Nanobody designs against a Methanolobus DUF4258 domain-containing protein

The target is a DUF4258 domain-containing protein from Methanolobus, possibly a single domain of it: MGKSDLKHIQDMIIQDKFIVSDHARTRMFQRNVTTDELIKAVNNSSIIEEYPDDRPCPSVLLLGFVNNEAFHVVVADCTDHARIITVYYPAKDKWIENKIRVDDK

The starting nanobody, numbered sequentially along its chain, is: EVKLVESGGGLVQPGGSLRLSCAASGSISRFRDLGWYRQTPGKQRDLVADIIHRDNPDYGDSVKGRFTISRDNTKNTVYLQMNSLKPEDTAVYYCYGMKRQSDEYWGQGTQVTVSS

A model of the two together, with the target as the first chain:
């Protein structure tokens, strides 16, 4: 169930058991998103997509908020730590209500 | 192993346009992030534009509205259309890809010079 997986991810992030990829860190710097804002976004988030076959660890897409703006976080659950793979603000023409991908026809 | 090779750089006058291409030696359909960084001598690489999480484009503030990123999975190629070029856009442009969670790929770079 997504909620139980989310709580485990949130617990790891609260306990400082996570790393941020270089690419995600670069985007955070360019968007003036601090580590504290990232943690807050994850703590008040929901899982909107799951990638159980992702490697090396399964991962999820979280919908959270930074300064009241929808913010997407791709995070891997590596059991003993979390890995922030990428972060971004969802494009309005690519996402319905910031959580459902627009179909390509 | 995928190799990324950039092309399309060169010398252009301010206000001009260039289109950069990044040809991959393998499939790009499973890349999580694909895009472009640039670097001037003595400075860190700046993220110019990328297509995040398959299809979500994102742009650095200094290029938004002037540059457009796109990809063609059938040709395994990523494009950067650069319009209204400024001297500040002078840099080596690097193609970048991330296939999984830590499998990063970098091209060797193509020079873009914007000068009168």
């Amino acid at each position: 169930m997504g909620k139980s997986d989310l709580k485990h991810i949130q617990d790891m992030i609260i306990q400082d058991k996570f790393i941020v990829s270089d690419h995600a860190r670069t985007r955070m710097f360019q968007r003036n998103v601090t580590t504290d804002e990232l943690i807050k976004a994850v703590n008040n988030s929901s899982i909107i997509e799951e990638y159980p076959d992702d490697r090396p660890c399964p991962s999820v897409l979280l919908l959270g908020f930074v300064n009241n703006e929808a913010f997407h976080v791709v995070v891997a659950d590596c059991t003993d730590h979390a890995r922030i793979i990428t972060v971004y603000y969802p494009a309005k023409d690519k996402w319905i209500e910031n959580k459902i991908r627009v179909d390509d026809k | 192993e995928v190799k990324l090779v950039e092309s399309g750089g060169g010398l252009v006058q301010p206000g001009g346009s260039l289109r950069l291409s990044c040809a991959a030696s393998g499939s790009i359909s499973r890349f999580r992030d694909l895009g472009w960084y640039r670097q001037t001598p003595g400075k860190q690489r700046d993220l110019v534009a990328d297509i995040i999480h398959r299809d979500n484009p994102d742009y650095g503030d200094s290029v938004k509205g002037r540059f457009t990123i796109s990809r063609d999975n059938t040709k395994n190629t990523v494009y950067l259309q650069m319009n209204s070029l400024k001297p500040e856009d002078t840099a080596v442009y690097y193609c970048y890809g991330m296939k999984r969670q830590s499998d990063e790929y970098w091209g060797q770079g193509t020079q873009v010079t914007v000068s009168s």

All structures and binding outcomes here are computer predictions, judged by how a model scores the interface, and none has been measured.

The first design, Tyr59Asp in CDR2, ranks worse than the starting nanobody, which remains the working design. Either residue hydrogen-bonds to target Arg31 through its backbone, so the contacts do not explain the loss.

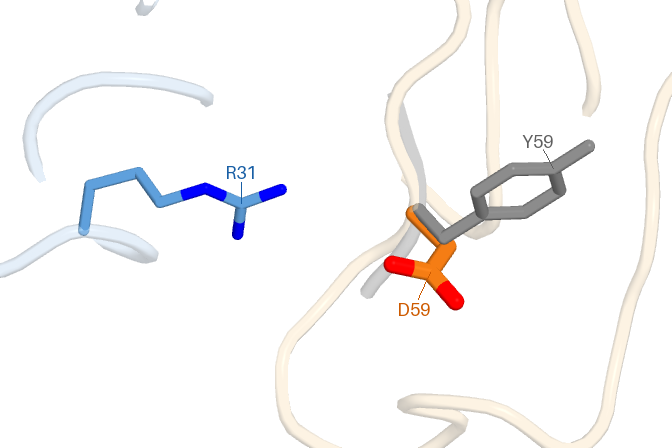
Tyr59Asp beside target Arg31, with the old side chain gray, the new one orange and target residues blue. Throughout, dashed lines are the polar contacts of just the one model drawn; the discussion ignores those that don't recur across predictions.

Arg54Gln, also in CDR2, leaves the ranking about level and is not kept. The binder's arginine lies near the like charge of target Arg101, whereas glutamine makes no lasting target contact. Any repulsion there appears to cost little.

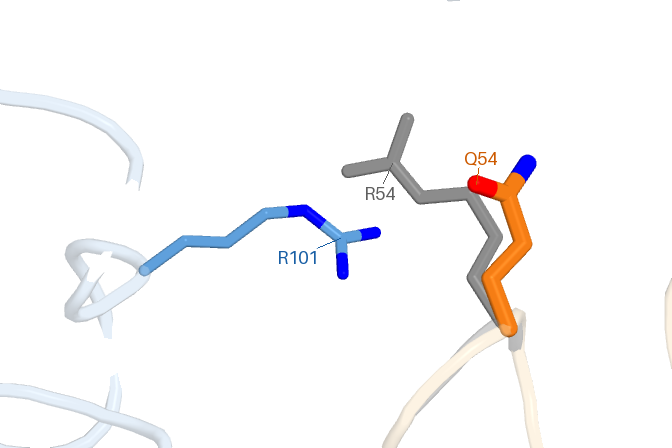
Arg54Gln near target Arg101.

The CDR2 pair Ile52Val/Asp55Asn brings a large predicted gain and becomes the working design. Valine, one carbon smaller, still rests against target Arg27, Thr86 and Tyr88. Asparagine replaces a salt bridge to target Arg101 with a hydrogen bond and packing, and binder Gln101 adds a backbone hydrogen bond to target Arg83. This design cannot apportion the credit between the two mutations.

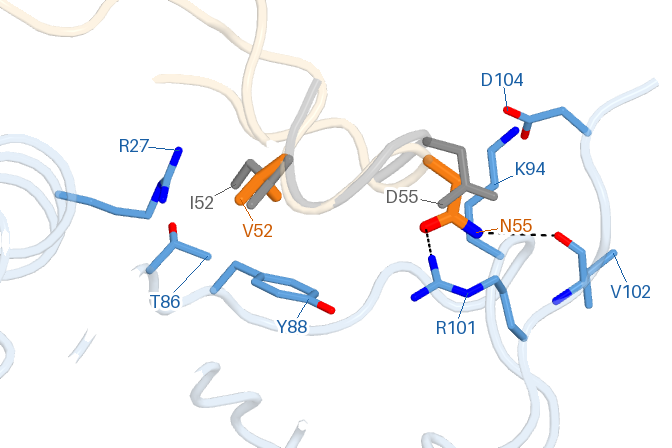
Ile52Val/Asp55Asn with target Arg27, Thr86, Tyr88 and Arg101.

Pro57Ala in CDR2 is strongly disfavored by the calculation and is dropped. Proline lies against target Lys94, a contact alanine does not sustain, and binder Asn56 loses its packing with target Pro90. The ring probably supplies both a contact surface and a restraint on the loop.

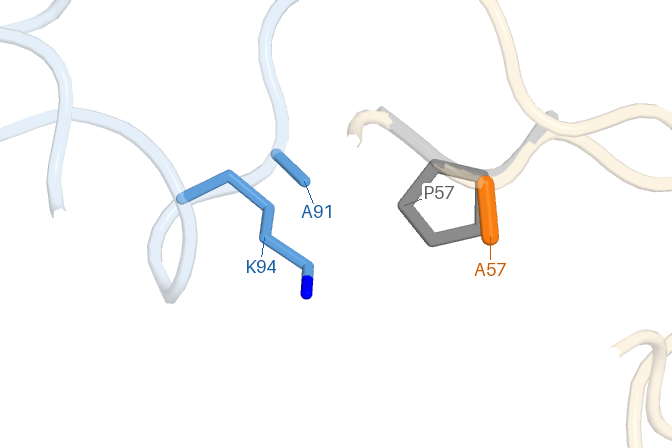
Pro57Ala near target Ala91 and Lys94.

With Ser102Glu in CDR3, the score is essentially unchanged, and serine stays. Serine only grazes target Arg83, while glutamate packs against it and forms a salt bridge. Hydrogen bonds from binder Asp33 to target His23 and from binder Gln101 to that arginine disappear, perhaps cancelling the benefit.

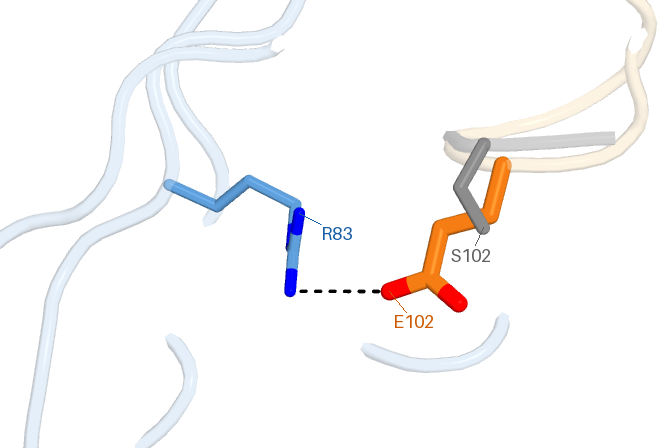
Ser102Glu beside target Arg83.

Val52Pro is far inferior by the score and is set aside. Of valine's three target partners, Arg27, Thr86 and Tyr88, proline retains only the tyrosine, and binder Asn55 lets go of target Arg101. Proline's constrained backbone may reshape CDR2.

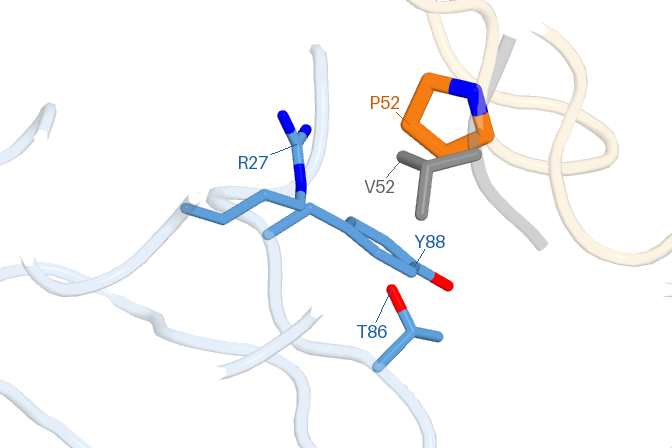
Val52Pro with target Arg27, Thr86 and Tyr88.

Combining CDR1 and CDR2 mutations, Asp33Glu/Pro57Ile gives a large predicted loss and is not adopted. Glutamate preserves aspartate's hydrogen bonds to target His23 and Thr86, but isoleucine merely brushes target Ala91 and Lys94. Binder framework residue Leu47 also loses its contacts with target His23, Arg27 and Gln30. Either mutation could be responsible, though the result echoes the earlier removal of the proline.

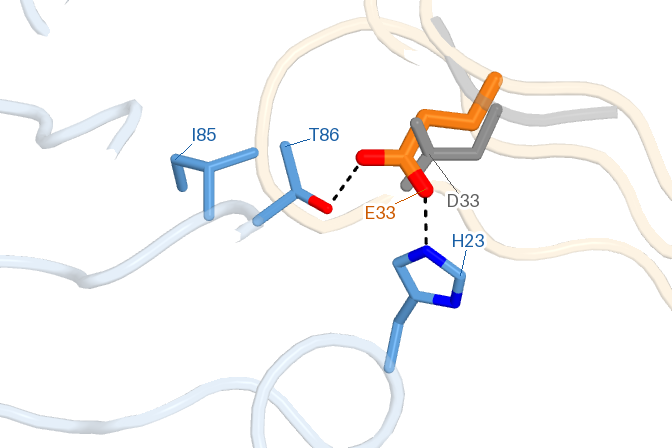
Asp33Glu with target His23, Ile85 and Thr86.

Gln101Tyr in CDR3 ranks much worse, so the working design stands. Glutamine hydrogen-bonds to target Asp54, Arg83 and the Cys57 backbone while packing among Arg55, Pro56 and Ile85. Tyrosine extends the packing to target Ala76 and Arg83 but keeps only the Cys57 hydrogen bond. This site seems to suit a compact polar group better than a bulky ring.

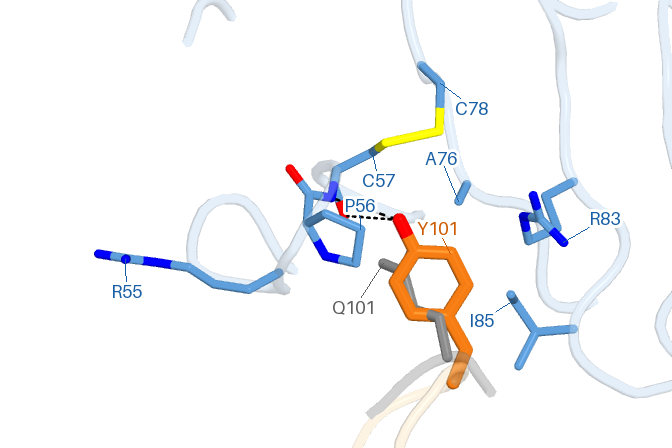
Gln101Tyr among target Arg55, Pro56, Cys57, Ala76, Arg83 and Ile85.

Asp33Gln is computed to be unfavorable and is discarded. Both side chains touch target His23 and hydrogen-bond to it and to Thr86, so the contacts offer no clear cause. Extra length, or the loss of negative charge near target Arg27, may contribute.

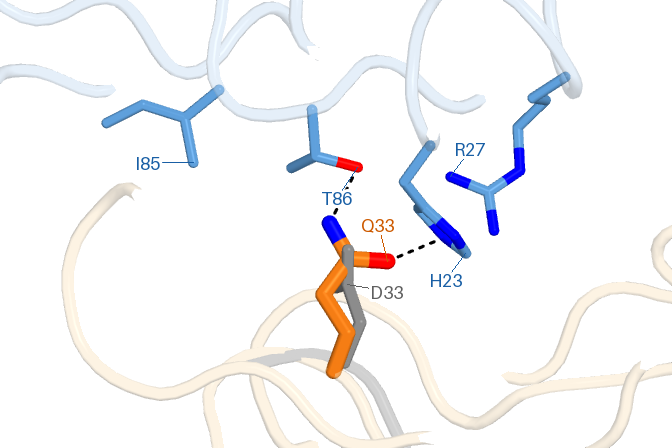
Asp33Gln with target His23, Arg27 and Thr86.

For Arg32Tyr in CDR1, the predicted loss is large, and arginine is retained. Its salt bridge to target Asp54 gives way to a hydrogen bond, with the ring lying against that aspartate and target Ile85. The added packing apparently cannot replace the charge pair.

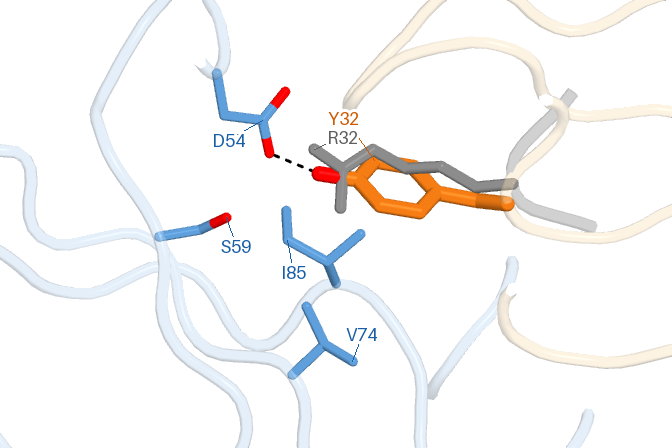
Arg32Tyr near target Asp54, Val74 and Ile85.

The calculation strongly disfavors Asp58Asn in CDR2, which goes no further. Aspartate forms salt bridges with both Arg27 and Arg31 on a target helix, whereas asparagine makes just a hydrogen bond to Arg31. Since the two side chains are nearly the same size, charge is the likely difference.

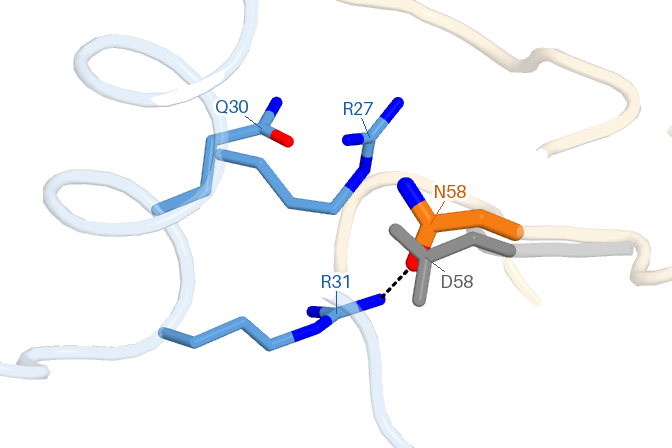
Asp58Asn facing target Arg27, Gln30 and Arg31.

Gln101Asn is superior by the score and joins the working design. The shorter amide keeps the hydrogen bonds to target Asp54, Cys57 and Arg83 and adds bonds to the target Arg55 backbone, one of them backbone to backbone. Binder Arg100 now lies against that arginine too. A shorter reach plausibly lets CDR3 settle closer to this target loop.

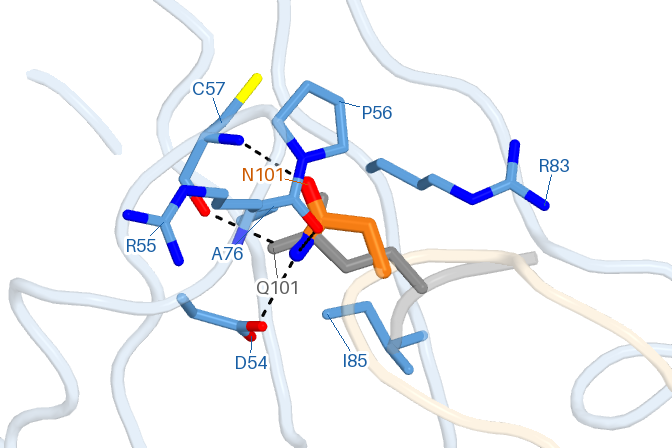
Gln101Asn with target Asp54, Arg55, Pro56, Cys57, Arg83 and Ile85.

Val52Leu/Pro57His ranks far below the updated working design, and neither mutation is kept. Leucine touches target Arg27 and Tyr88 as valine does, but histidine gives up proline's contact with target Lys94. Binder Asp33 also parts from target Thr86. The pair alone does not show which mutation is costly.

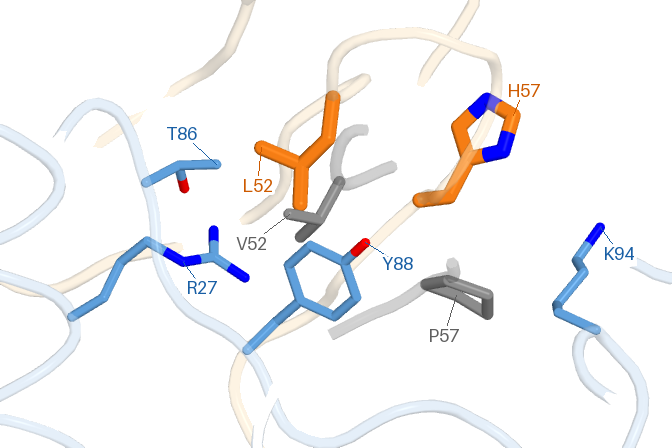
Val52Leu/Pro57His with target Arg27, Thr86, Tyr88 and Lys94.

Asp33Ala/Ser102Phe is computed to be highly unfavorable and is left behind. Alanine forfeits aspartate's hydrogen bonds to target His23 and Thr86. Phenylalanine spreads beyond serine's contact with target Arg83 onto Pro56, Cys57, Ala76, Cys78 and Ile85. The nanobody shifts on the target, and its Tyr37 and Leu47 stop packing against target His23. Lost anchoring, added bulk or both could be the cause.

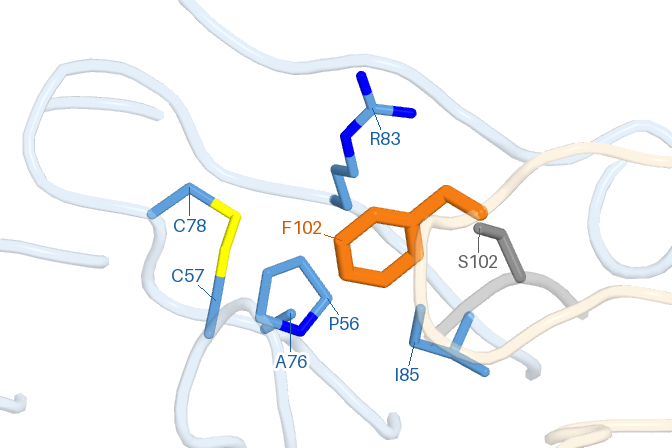
Ser102Phe among target Pro56, Cys57, Ala76, Cys78, Arg83 and Ile85.

A large predicted loss follows Glu104Gly in CDR3, so glutamate stays. It makes only glancing contact with target His23, and glycine makes no stable contact, a small difference for such an outcome. Binder Arg100 and Asn101 lose contacts with target Arg55 and Asp54, respectively, suggesting that a more flexible CDR3 sits differently.

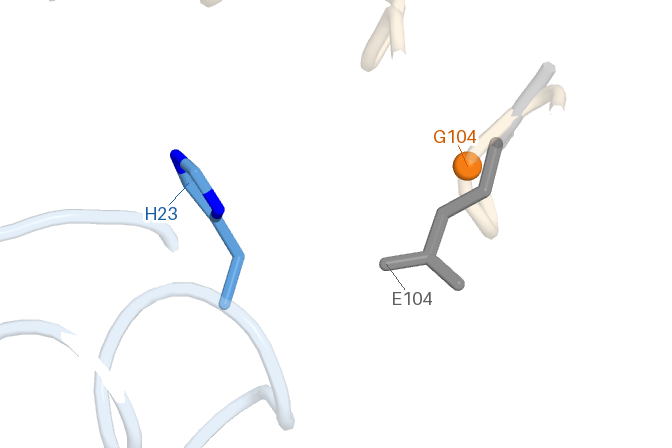
Glu104Gly near target His23.

Val52Leu on its own is much inferior by the score and is not carried forward. Target Arg27 and Tyr88 remain its partners, but binder Leu47 loses its packing and binder Asp50 its hydrogen bond with target His23. Leucine's different branching may displace these neighbors. It thus suffices for a large loss without the histidine at position 57.

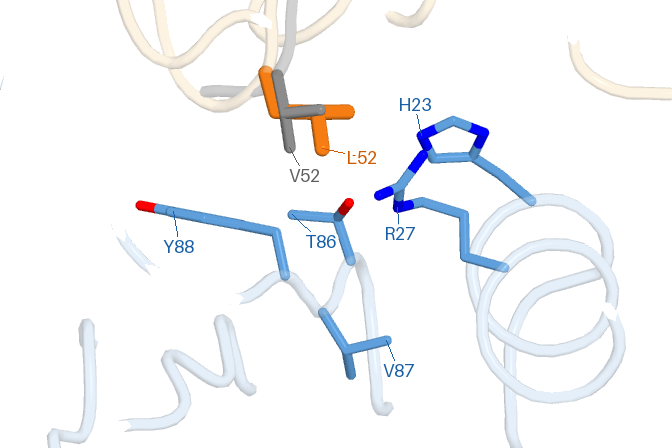
Val52Leu with target His23, Arg27, Thr86 and Tyr88.

Val52Ile/His53Asn in CDR2 yields neither a clear predicted gain nor a loss, and the working design is unchanged. Isoleucine adds target Thr86 to valine's contacts. Asparagine keeps histidine's hydrogen bond to target Tyr51 and its backbone bond to target Arg101, and gains one to Tyr88. It gives up the side-chain bond to that arginine and packing with target Tyr51, Leu61 and Val74.

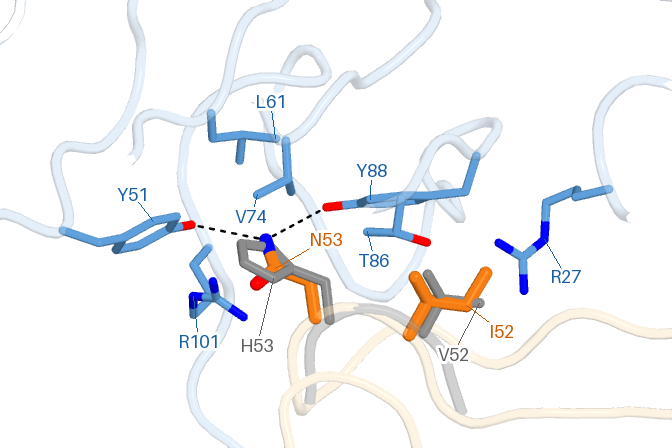
Val52Ile/His53Asn with target Arg27, Tyr51, Thr86, Tyr88 and Arg101.

His53Asn alone is favored by the calculation and enters the working design. The amide again hydrogen-bonds to target Tyr51 and Tyr88, which may outweigh the ring's lost packing, and binder Val52 regains contact with target Thr86. The gain comes even though binder Asn101 loses its hydrogen bond to target Asp54. Comparison with the preceding design suggests that isoleucine at position 52 offsets the benefit.

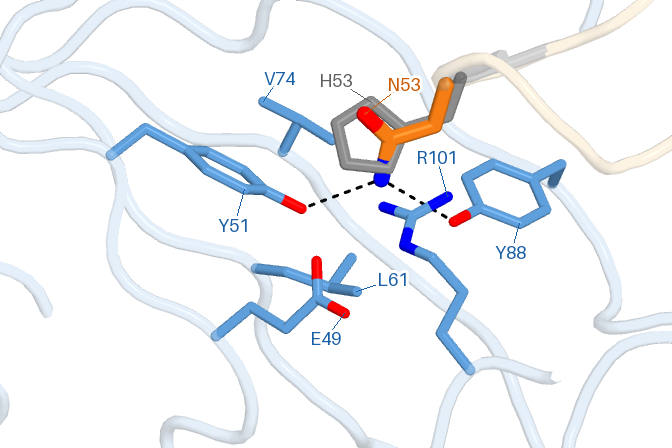
His53Asn with target Tyr51, Leu61, Val74, Tyr88 and Arg101.

The best design overall carries Ile52Val/His53Asn/Asp55Asn/Gln101Asn and ranks far better than the start, with a confidently predicted interface: EVKLVESGGGLVQPGGSLRLSCAASGSISRFRDLGWYRQTPGKQRDLVADIVNRNNPDYGDSVKGRFTISRDNTKNTVYLQMNSLKPEDTAVYYCYGMKRNSDEYWGQGTQVTVSS

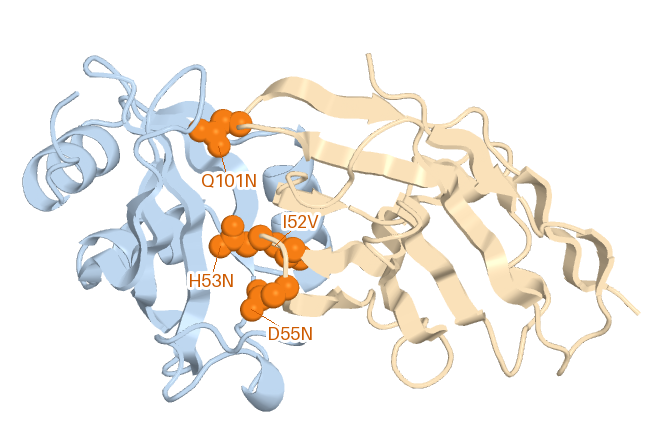
The final complex, with the target pale blue, the binder pale orange and the side chains that differ from the start as orange spheres.

The predictions favor a binder that matches specific target charges: aspartate at binder position 58 for target Arg27 and Arg31, and arginine at position 32 for target Asp54. Target His23 is a hub, met by binder Asp33, Tyr37, Leu47, Asp50 and Tyr96, and several poorly ranked designs lose contacts there. Aspartate is the best residue tried at position 33, where it also reaches target Thr86 and Arg27.

Elsewhere, the calculation prefers compact side chains. Valine suits binder position 52, against target Thr86 and Tyr88, and proline suits position 57, against target Lys94. Asparagine is favored at binder position 53, between target Tyr51 and Tyr88, and at position 101, along the target loop from Asp54 to Cys57. Asparagine at binder position 55 meets target Arg101, though its own contribution is not isolated.

The predictions argue against leucine or proline at binder position 52, tyrosine at 32 or 101, neutralizing Asp58 and replacing Pro57. They also favor keeping binder Tyr59 and Glu104, despite their sparse direct contacts. Removing the like charge at binder position 54 or adding a salt bridge at 102 brings no clear predicted gain.